Target, a gammaproteobacterial adenylate cyclase (possibly a single domain): MYLYIETLKQRLDAINQLRVDRALAAMGPAFQQVYSLLPTLLHYHHPLMPGYLDGNVPKGICLFTPDETQQHYLNELELYRGMPPQESPKGELPITGVYSMGSTSSVGQSCSSDLDIWVCHQSWLDNEERQLLQRKCSLLESWAASLGVEVSFFLIDENRFRHNESGSLGGEDCGSTQHILLLDEFYRTAVRLAGKRILWNMVPCEEEEHYDDYVMSLYAQAY

Starting binder, a 63-residue minibinder: SIDFEKDIKSVEDEPGVDLETLKTPEGKRLIELAYKLSKEQGIPESEFPEFLAELYDLFYNDN

Folding the sequences together gives this model.
Amino acid sequence: MYLYIETLKQRLDAINQLRVDRALAAMGPAFQQVYSLLPTLLHYHHPLMPGYLDGNVPKGICLFTPDETQQHYLNELELYRGMPPQESPKGELPITGVYSMGSTSSVGQSCSSDLDIWVCHQSWLDNEERQLLQRKCSLLESWAASLGVEVSFFLIDENRFRHNESGSLGGEDCGSTQHILLLDEFYRTAVRLAGKRILWNMVPCEEEEHYDDYVMSLYAQAY
Amino acid sequence: SIDFEKDIKSVEDEPGVDLETLKTPEGKRLIELAYKLSKEQGIPESEFPEFLAELYDLFYNDN
């Protein structure tokens, strides 16, 4: 029970919330709906929700419970409207984190901007489970497109994520150097939508010794 | 220099700590961060395993 760790938690969560708030402030209503609801649609798997397909589709995000806003958007879905609250998935959950990444140096989104969503999953997902989750992500892309929102999903294995490996993400072999740069950019700019915190999403190395000043400067830029 | 095996072993009985995660490059970065922060905050060396476990929980087990 160290006071400093609680302070660090509060600062990490405040920076993340600031990035979320700036992203939402730049968005129109459809974009806000998609941005807020995507983690909830990955957390549940239901015939009346976007992203449904038959099979044992991986569902559930570690350390996540949909909030009141996410429940509101869920209950406004035409086919799902009026359904009772869903029970959270039980057992060992397959999704460890859901993150958004904007353009290289900002999360300044417009109505026409792409939304890049990284879905980090447990390493014990077998090939069939991973393929089902990928297909669900593709269905969610189609759902978002029907609302005028362009979303791209990237599935990543948690072990590869934690190793910061230079290898291909998602099995693609082109642009290995681009994958390294993308991972570095991700760690510096990612916004946590759900799940585990990102160790590298802290202070840039050159700012580590002035952490308090760095955090305050981010607050000043937001307000 | 940091003896990662010693530090990882020191938290082997802490609930919620995955030792295989600590053996990864990210886990070793966490241990390095724990040393830097514990020195800056004046955490006694005898308390380092508990401090490391709580820092681990922040990034891997806490909402």

The site combined the target's N-terminal stretch (Met1 to Leu12), its Arg162 and His163, and its Arg197 to Met202 segment. The binder's third helix ran from His163 past Leu199 to Tyr4, while its fourth lay along Tyr2 and Ile5 and ended at Arg197. All structures and binding effects described here were computed, not measured.

The first mutant changed the binder's Glu20 to Val and Arg29 to Ile, and predicted binding was reduced. Position 20 made no steady contact either way. Ile29 still packed against the target's Leu199 and Trp200 but could not form arginine's salt bridge to Glu208, a possible cost in this background. Binder Glu26 also lost its backbone hydrogen bond to the target's Arg162.

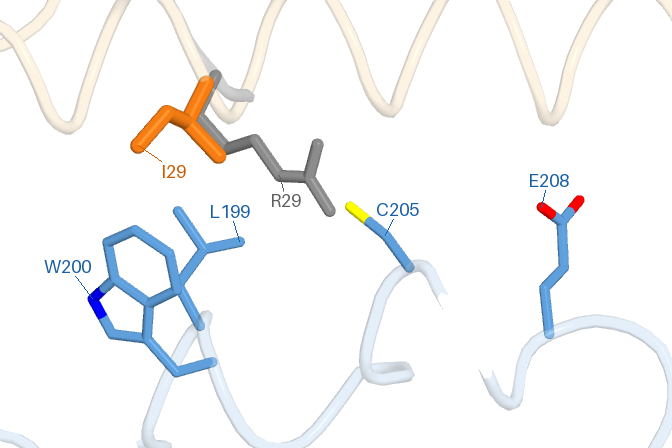
Arg29 to Ile near Leu199, Trp200 and Glu208, with the old side chain gray, the new one orange and target residues blue. These views use one predicted model apiece and draw its polar contacts as dashes; only those that persist from model to model count as bonds in the text.

Glu50 to Leu with Tyr60 to Phe gave a large predicted loss. In the fourth helix, Glu50 had rested on the target's Tyr2, and Tyr60 on its Arg162. Both edits removed polar groups, but with no reliable binding mode, neither could be singled out.

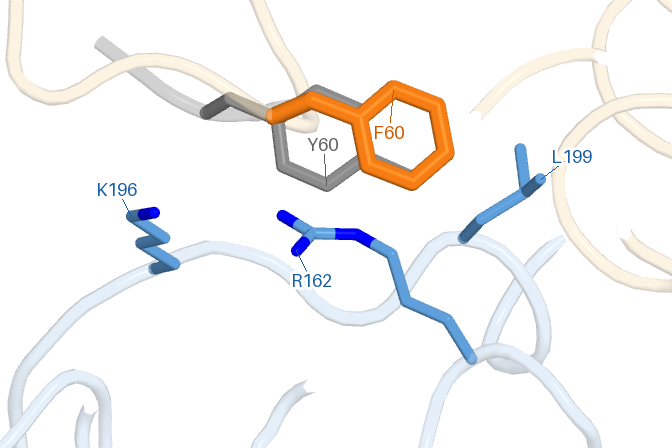
Tyr60 to Phe beside the target's Arg162, Lys196 and Leu199.

Leu37 to Trp and Phe51 to Tyr made a much poorer predicted binder, with no dependable placement. Leu37 had touched the target's Tyr4, and Phe51 its Tyr2 and Ile5. Added bulk or a buried hydroxyl may have disturbed this patch.

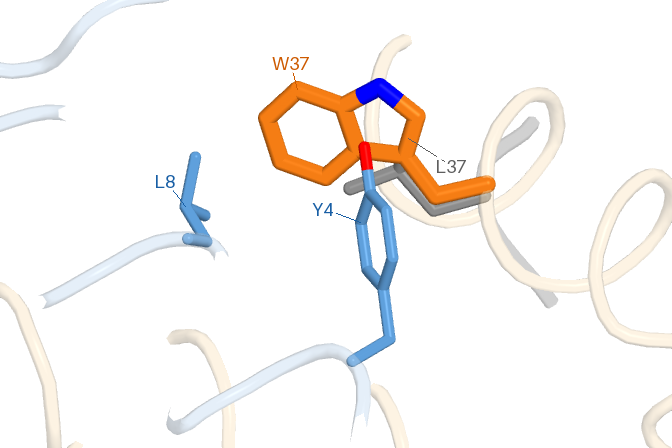
Leu37 to Trp near the target's Tyr4 and Leu8.

For Glu26 to Ile with Phe59 to Leu, the predicted effect was strongly negative, and the docking was uncertain. Glu26 had hydrogen-bonded to the target's Trp200 and Arg162 backbone. Phe59 had nestled among the target's Leu12, Arg197, Ile198, Leu199 and Met202, a largely hydrophobic pocket that leucine might underfill.

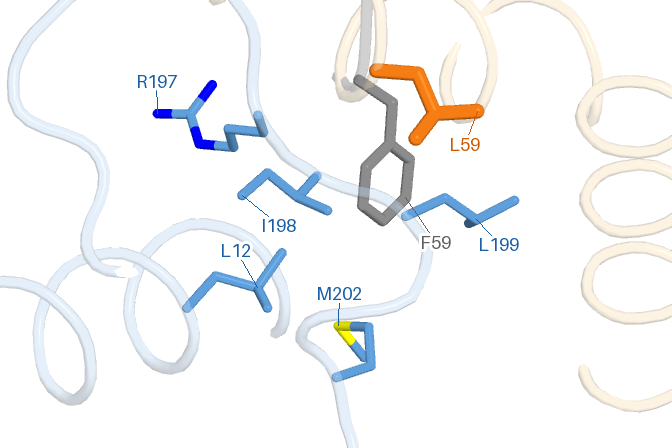
Phe59 to Leu, overlaid on the baseline pose, among the target's Leu12, Ile198, Leu199 and Met202.

With Glu20 to Val, Pro25 to Asn, Glu32 to Ile and Glu50 to Lys, predicted binding was improved, and this mutant became the baseline. Pro25 had packed on the target's His163, whereas Asn25 only brushed Arg162 through Glu165. Lys50 grazed the target's Tyr2, and positions 20 and 32 had no steady partners. These contacts did not explain the gain.

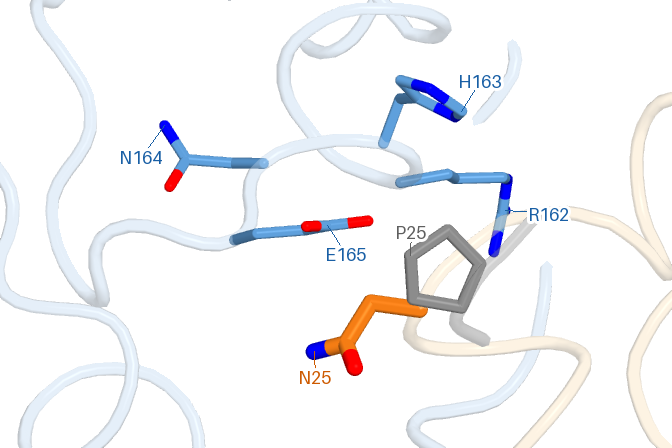
Pro25 to Asn beside the target's Arg162, His163, Asn164 and Glu165.

Arg29 to Ile, now with Leu37 to Lys, produced a predicted gain, and both were carried forward. In this baseline Arg29 had only skimmed the target's Leu199 and Trp200, so there was apparently no salt bridge left to lose. Ile29 packed against both and against Tyr219, a surface suited to a nonpolar side chain. Lys37 kept leucine's contacts with the target's Tyr4 and Met202.

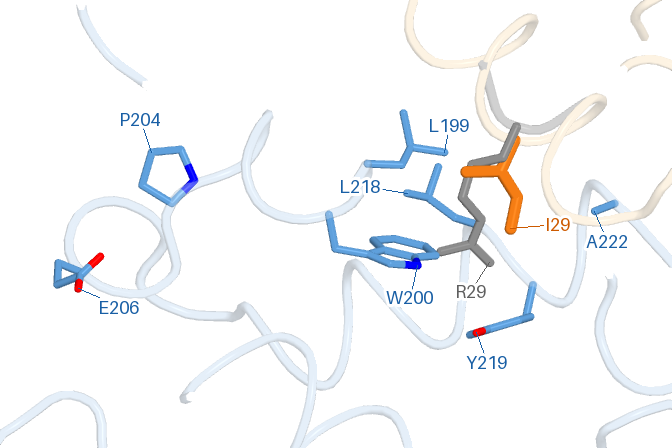
Arg29 to Ile among the target's Leu199, Trp200, Leu218 and Tyr219.

Glu14 to Tyr and Leu30 to Met together were expected to enhance affinity and joined the baseline. Loop position 14 made no steady target contact, and Met30 lay on the target's Leu199 as leucine had. Binder Thr24 newly reached the target's Arg162, and Tyr60 its Lys196, so the benefit may have been indirect.

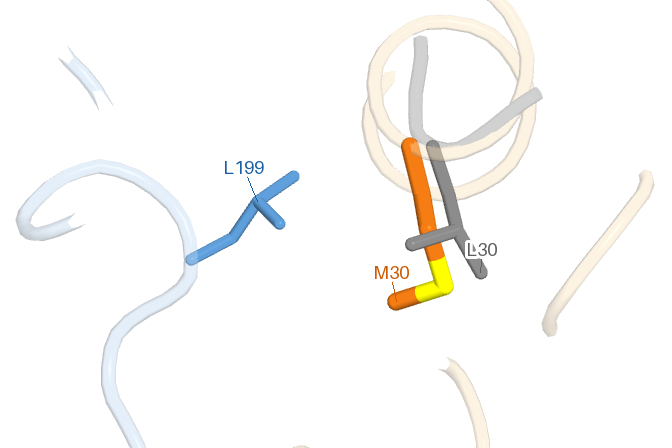
Leu30 to Met against the target's Leu199.

Thr24 to His and Ile32 to Leu sharply reduced predicted binding, leaving no credible complex. Thr24, just before the third helix, had sat against the target's Arg162 and His163, and Ile32 had by now settled on its Gln221 and Ala222. Either spot may have been sensitive to side-chain shape.

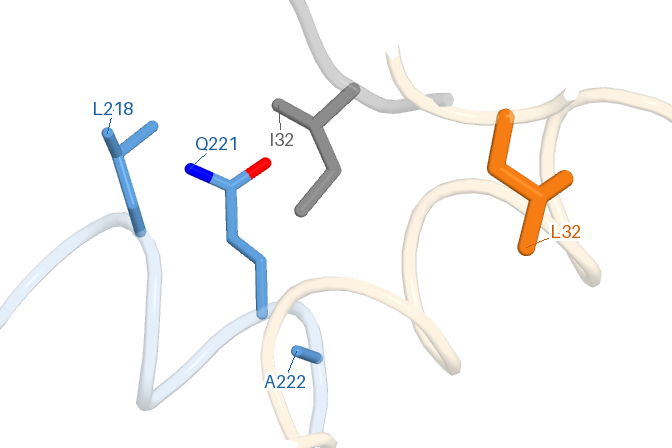
Ile32 to Leu, overlaid on the baseline pose, near the target's Leu218, Gln221 and Ala222.

Phe51 to Tyr with Phe59 to Met was a far poorer predicted binder. Tyr51 kept the target's Ile5 and touched Met1 but lost Tyr2 and Tyr4. Met59 kept only the target's Arg197 and Met202, giving up Leu8, Leu12, Ile198, Leu199 and the backbone hydrogen bond to Arg197. The pocket seemed to need a broad, rigid ring.

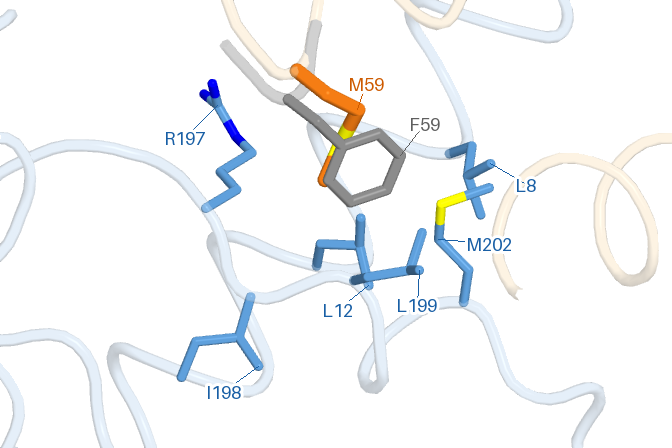
Phe59 to Met among the target's Leu8, Leu12, Arg197, Ile198, Leu199 and Met202.

Met30 to Ile plus Leu58 to Ala brought a large predicted loss and no trustworthy pose. Leu58 had spanned the target's Ile5, Leu8, Lys9 and Arg197, a surface alanine is probably too short to cover. Isoleucine's branching may also have fitted poorly where Met30 had met the target's Leu199.

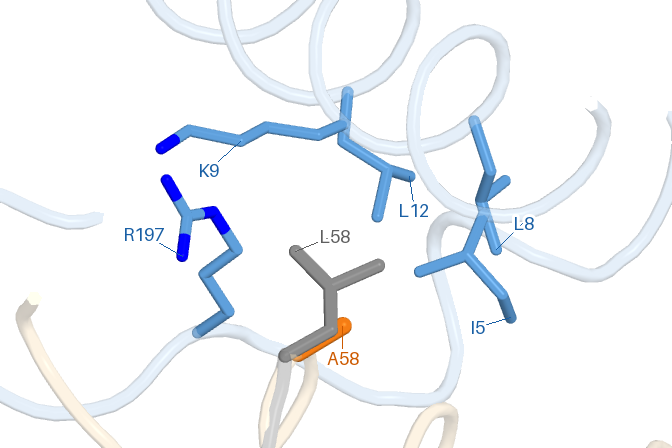
Leu58 to Ala, overlaid on the baseline pose, near the target's Ile5, Leu8, Lys9 and Arg197.

The mutant carrying Glu26 to Lys, Leu33 to Arg, Lys37 to Arg and Asn61 to Phe was expected to reduce affinity greatly and could not be placed reliably. Glu26 had formed a salt bridge with the target's Arg162, which lysine would likely repel, while Arg33 brought charge to where leucine had covered the target's Leu199 and Met202. Lys37 had touched the target's Tyr4, and Asn61 had hardly reached its Leu63.

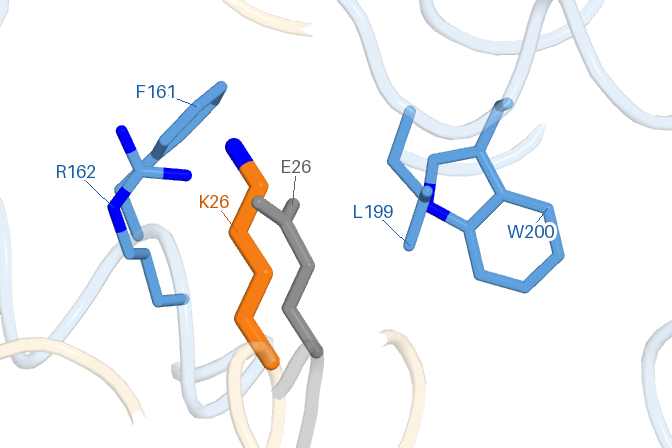
Glu26 to Lys, overlaid on the baseline pose, near the target's Arg162, Leu199 and Trp200.

Phe4 to Leu, Thr24 to Ser, Lys37 to Leu and Asn63 to Glu had a strongly negative predicted effect. The binder docked differently: Leu4 lost phenylalanine's hold on the target's Gln221 and Ala222, and Ser24 left Arg162 and His163 for Tyr187 and Ile198. Leu37 touched the target's Tyr4 and Leu8, and Glu63 formed a salt bridge with its Arg197. The new contacts evidently did not compensate for the old arrangement.

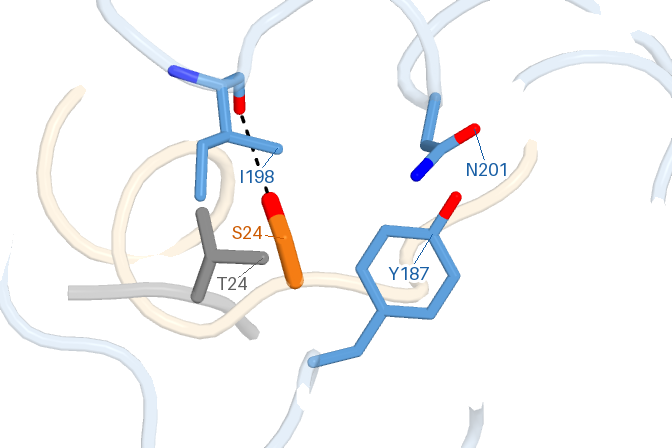
Thr24 to Ser, with the old binder overlaid on the new pose, near the target's Tyr187, Ile198 and Asn201.

Predicted binding fell steeply with Lys37 to Leu, Leu55 to Arg, Phe59 to Ile and Asn61 to Gln, and no convincing pose emerged. Leu55 had packed on the target's Ile5 and Met202, an unpromising setting for a charge, and the neighboring pocket again lost its ring. These seemed likelier causes than the edits at the more peripheral positions 37 and 61.

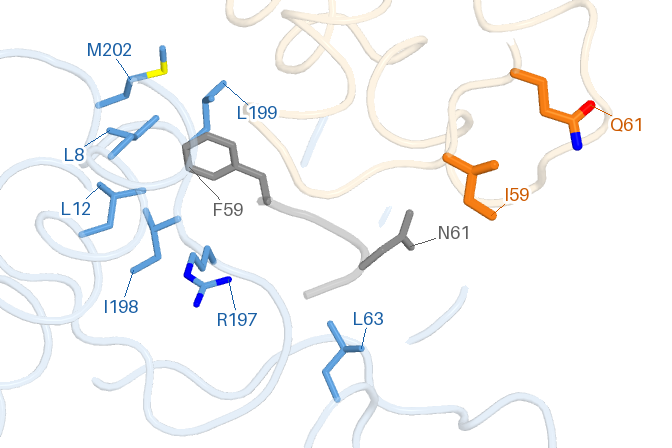
Phe59 to Ile and Asn61 to Gln, overlaid on the baseline pose, near the target's Leu12, Leu63, Arg197 and Met202.

Thr21 to Tyr, Lys37 to Leu, Lys50 to Glu and Glu54 to Gln gave a predicted loss. Locally little changed: Tyr21 only grazed the target, Leu37 stayed on its Tyr4, Glu50 stayed on its Tyr2, and Gln54 kept the hydrogen bond to the Tyr2 backbone. Elsewhere, binder Thr24, Ile29 and Phe59 lost the target's Arg162, Leu199 and Leu8, respectively, suggesting a looser fit.

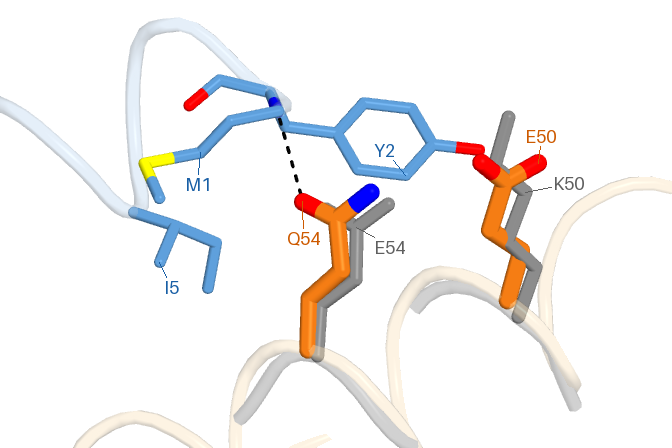
Glu54 to Gln and Lys50 to Glu beside the target's Met1, Tyr2 and Ile5.

Val20 to Phe, Lys23 to Glu, Met30 to Glu and Glu54 to Arg reduced predicted binding drastically, with no well-defined complex. Val20 and Lys23 had been marginal contacts. Glu30 plausibly put a charge against the target's Leu199, and arginine could not accept a hydrogen bond from the target's Tyr2 backbone as Glu54 could.

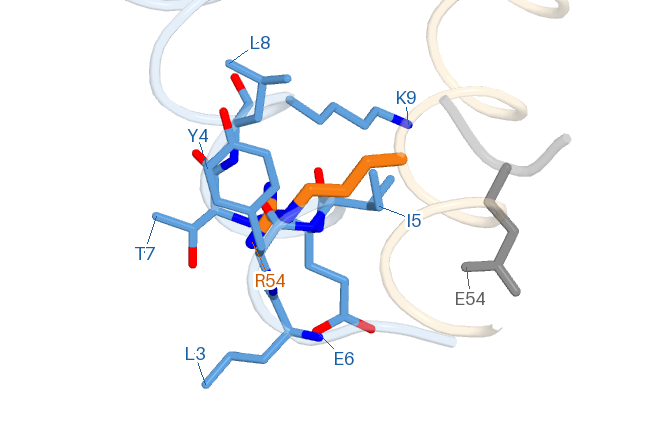
Glu54 to Arg, overlaid on the baseline pose, near the target's Tyr4, Ile5 and Glu6.

The best design was therefore the baseline reached with Tyr14 and Met30, which also carried Val20, Asn25, Ile29, Ile32, Lys37 and Lys50. It was a far better predicted binder than the start, with a confidently modelled interface.

Final binder: SIDFEKDIKSVEDYPGVDLVTLKTNEGKIMIILAYKKSKEQGIPESEFPKFLAELYDLFYNDN

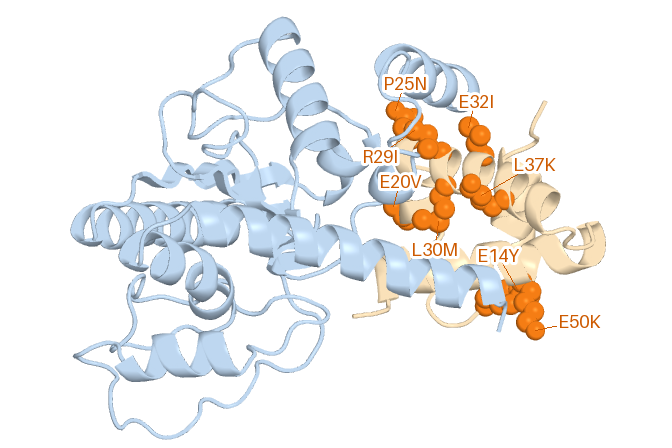
The final complex, with the target pale blue, the binder pale orange and side chains that differ from the start as orange spheres.

Because edits always came in groups, preferences at single positions remained inferences. The predictions favored a hydrophobic center: binder Phe59 in the pocket lined by the target's Leu12, Ile198, Leu199 and Met202, with Phe51, Leu55 and Leu58 over the target's Ile5. They also favored nonpolar residues at binder positions 29, 30 and 33 around the target's Leu199, and Phe4 and Ile32 against its Gln221 and Ala222.

At the rim, the favored binder had Glu26 paired with the target's Arg162, Thr24 and Asn25 at its His163, and Tyr60 hydrogen-bonded to its Arg162. Binder Lys37 lay on the target's Tyr4, Glu54 accepted a hydrogen bond from its Tyr2 backbone, and Asp62 bridged its Lys9 and Arg197. The predictions argued against shrinking Leu58 or Phe59, adding a hydroxyl to Phe51, placing charge at positions 30, 33 or 55, and reversing the charge at 26 or 54.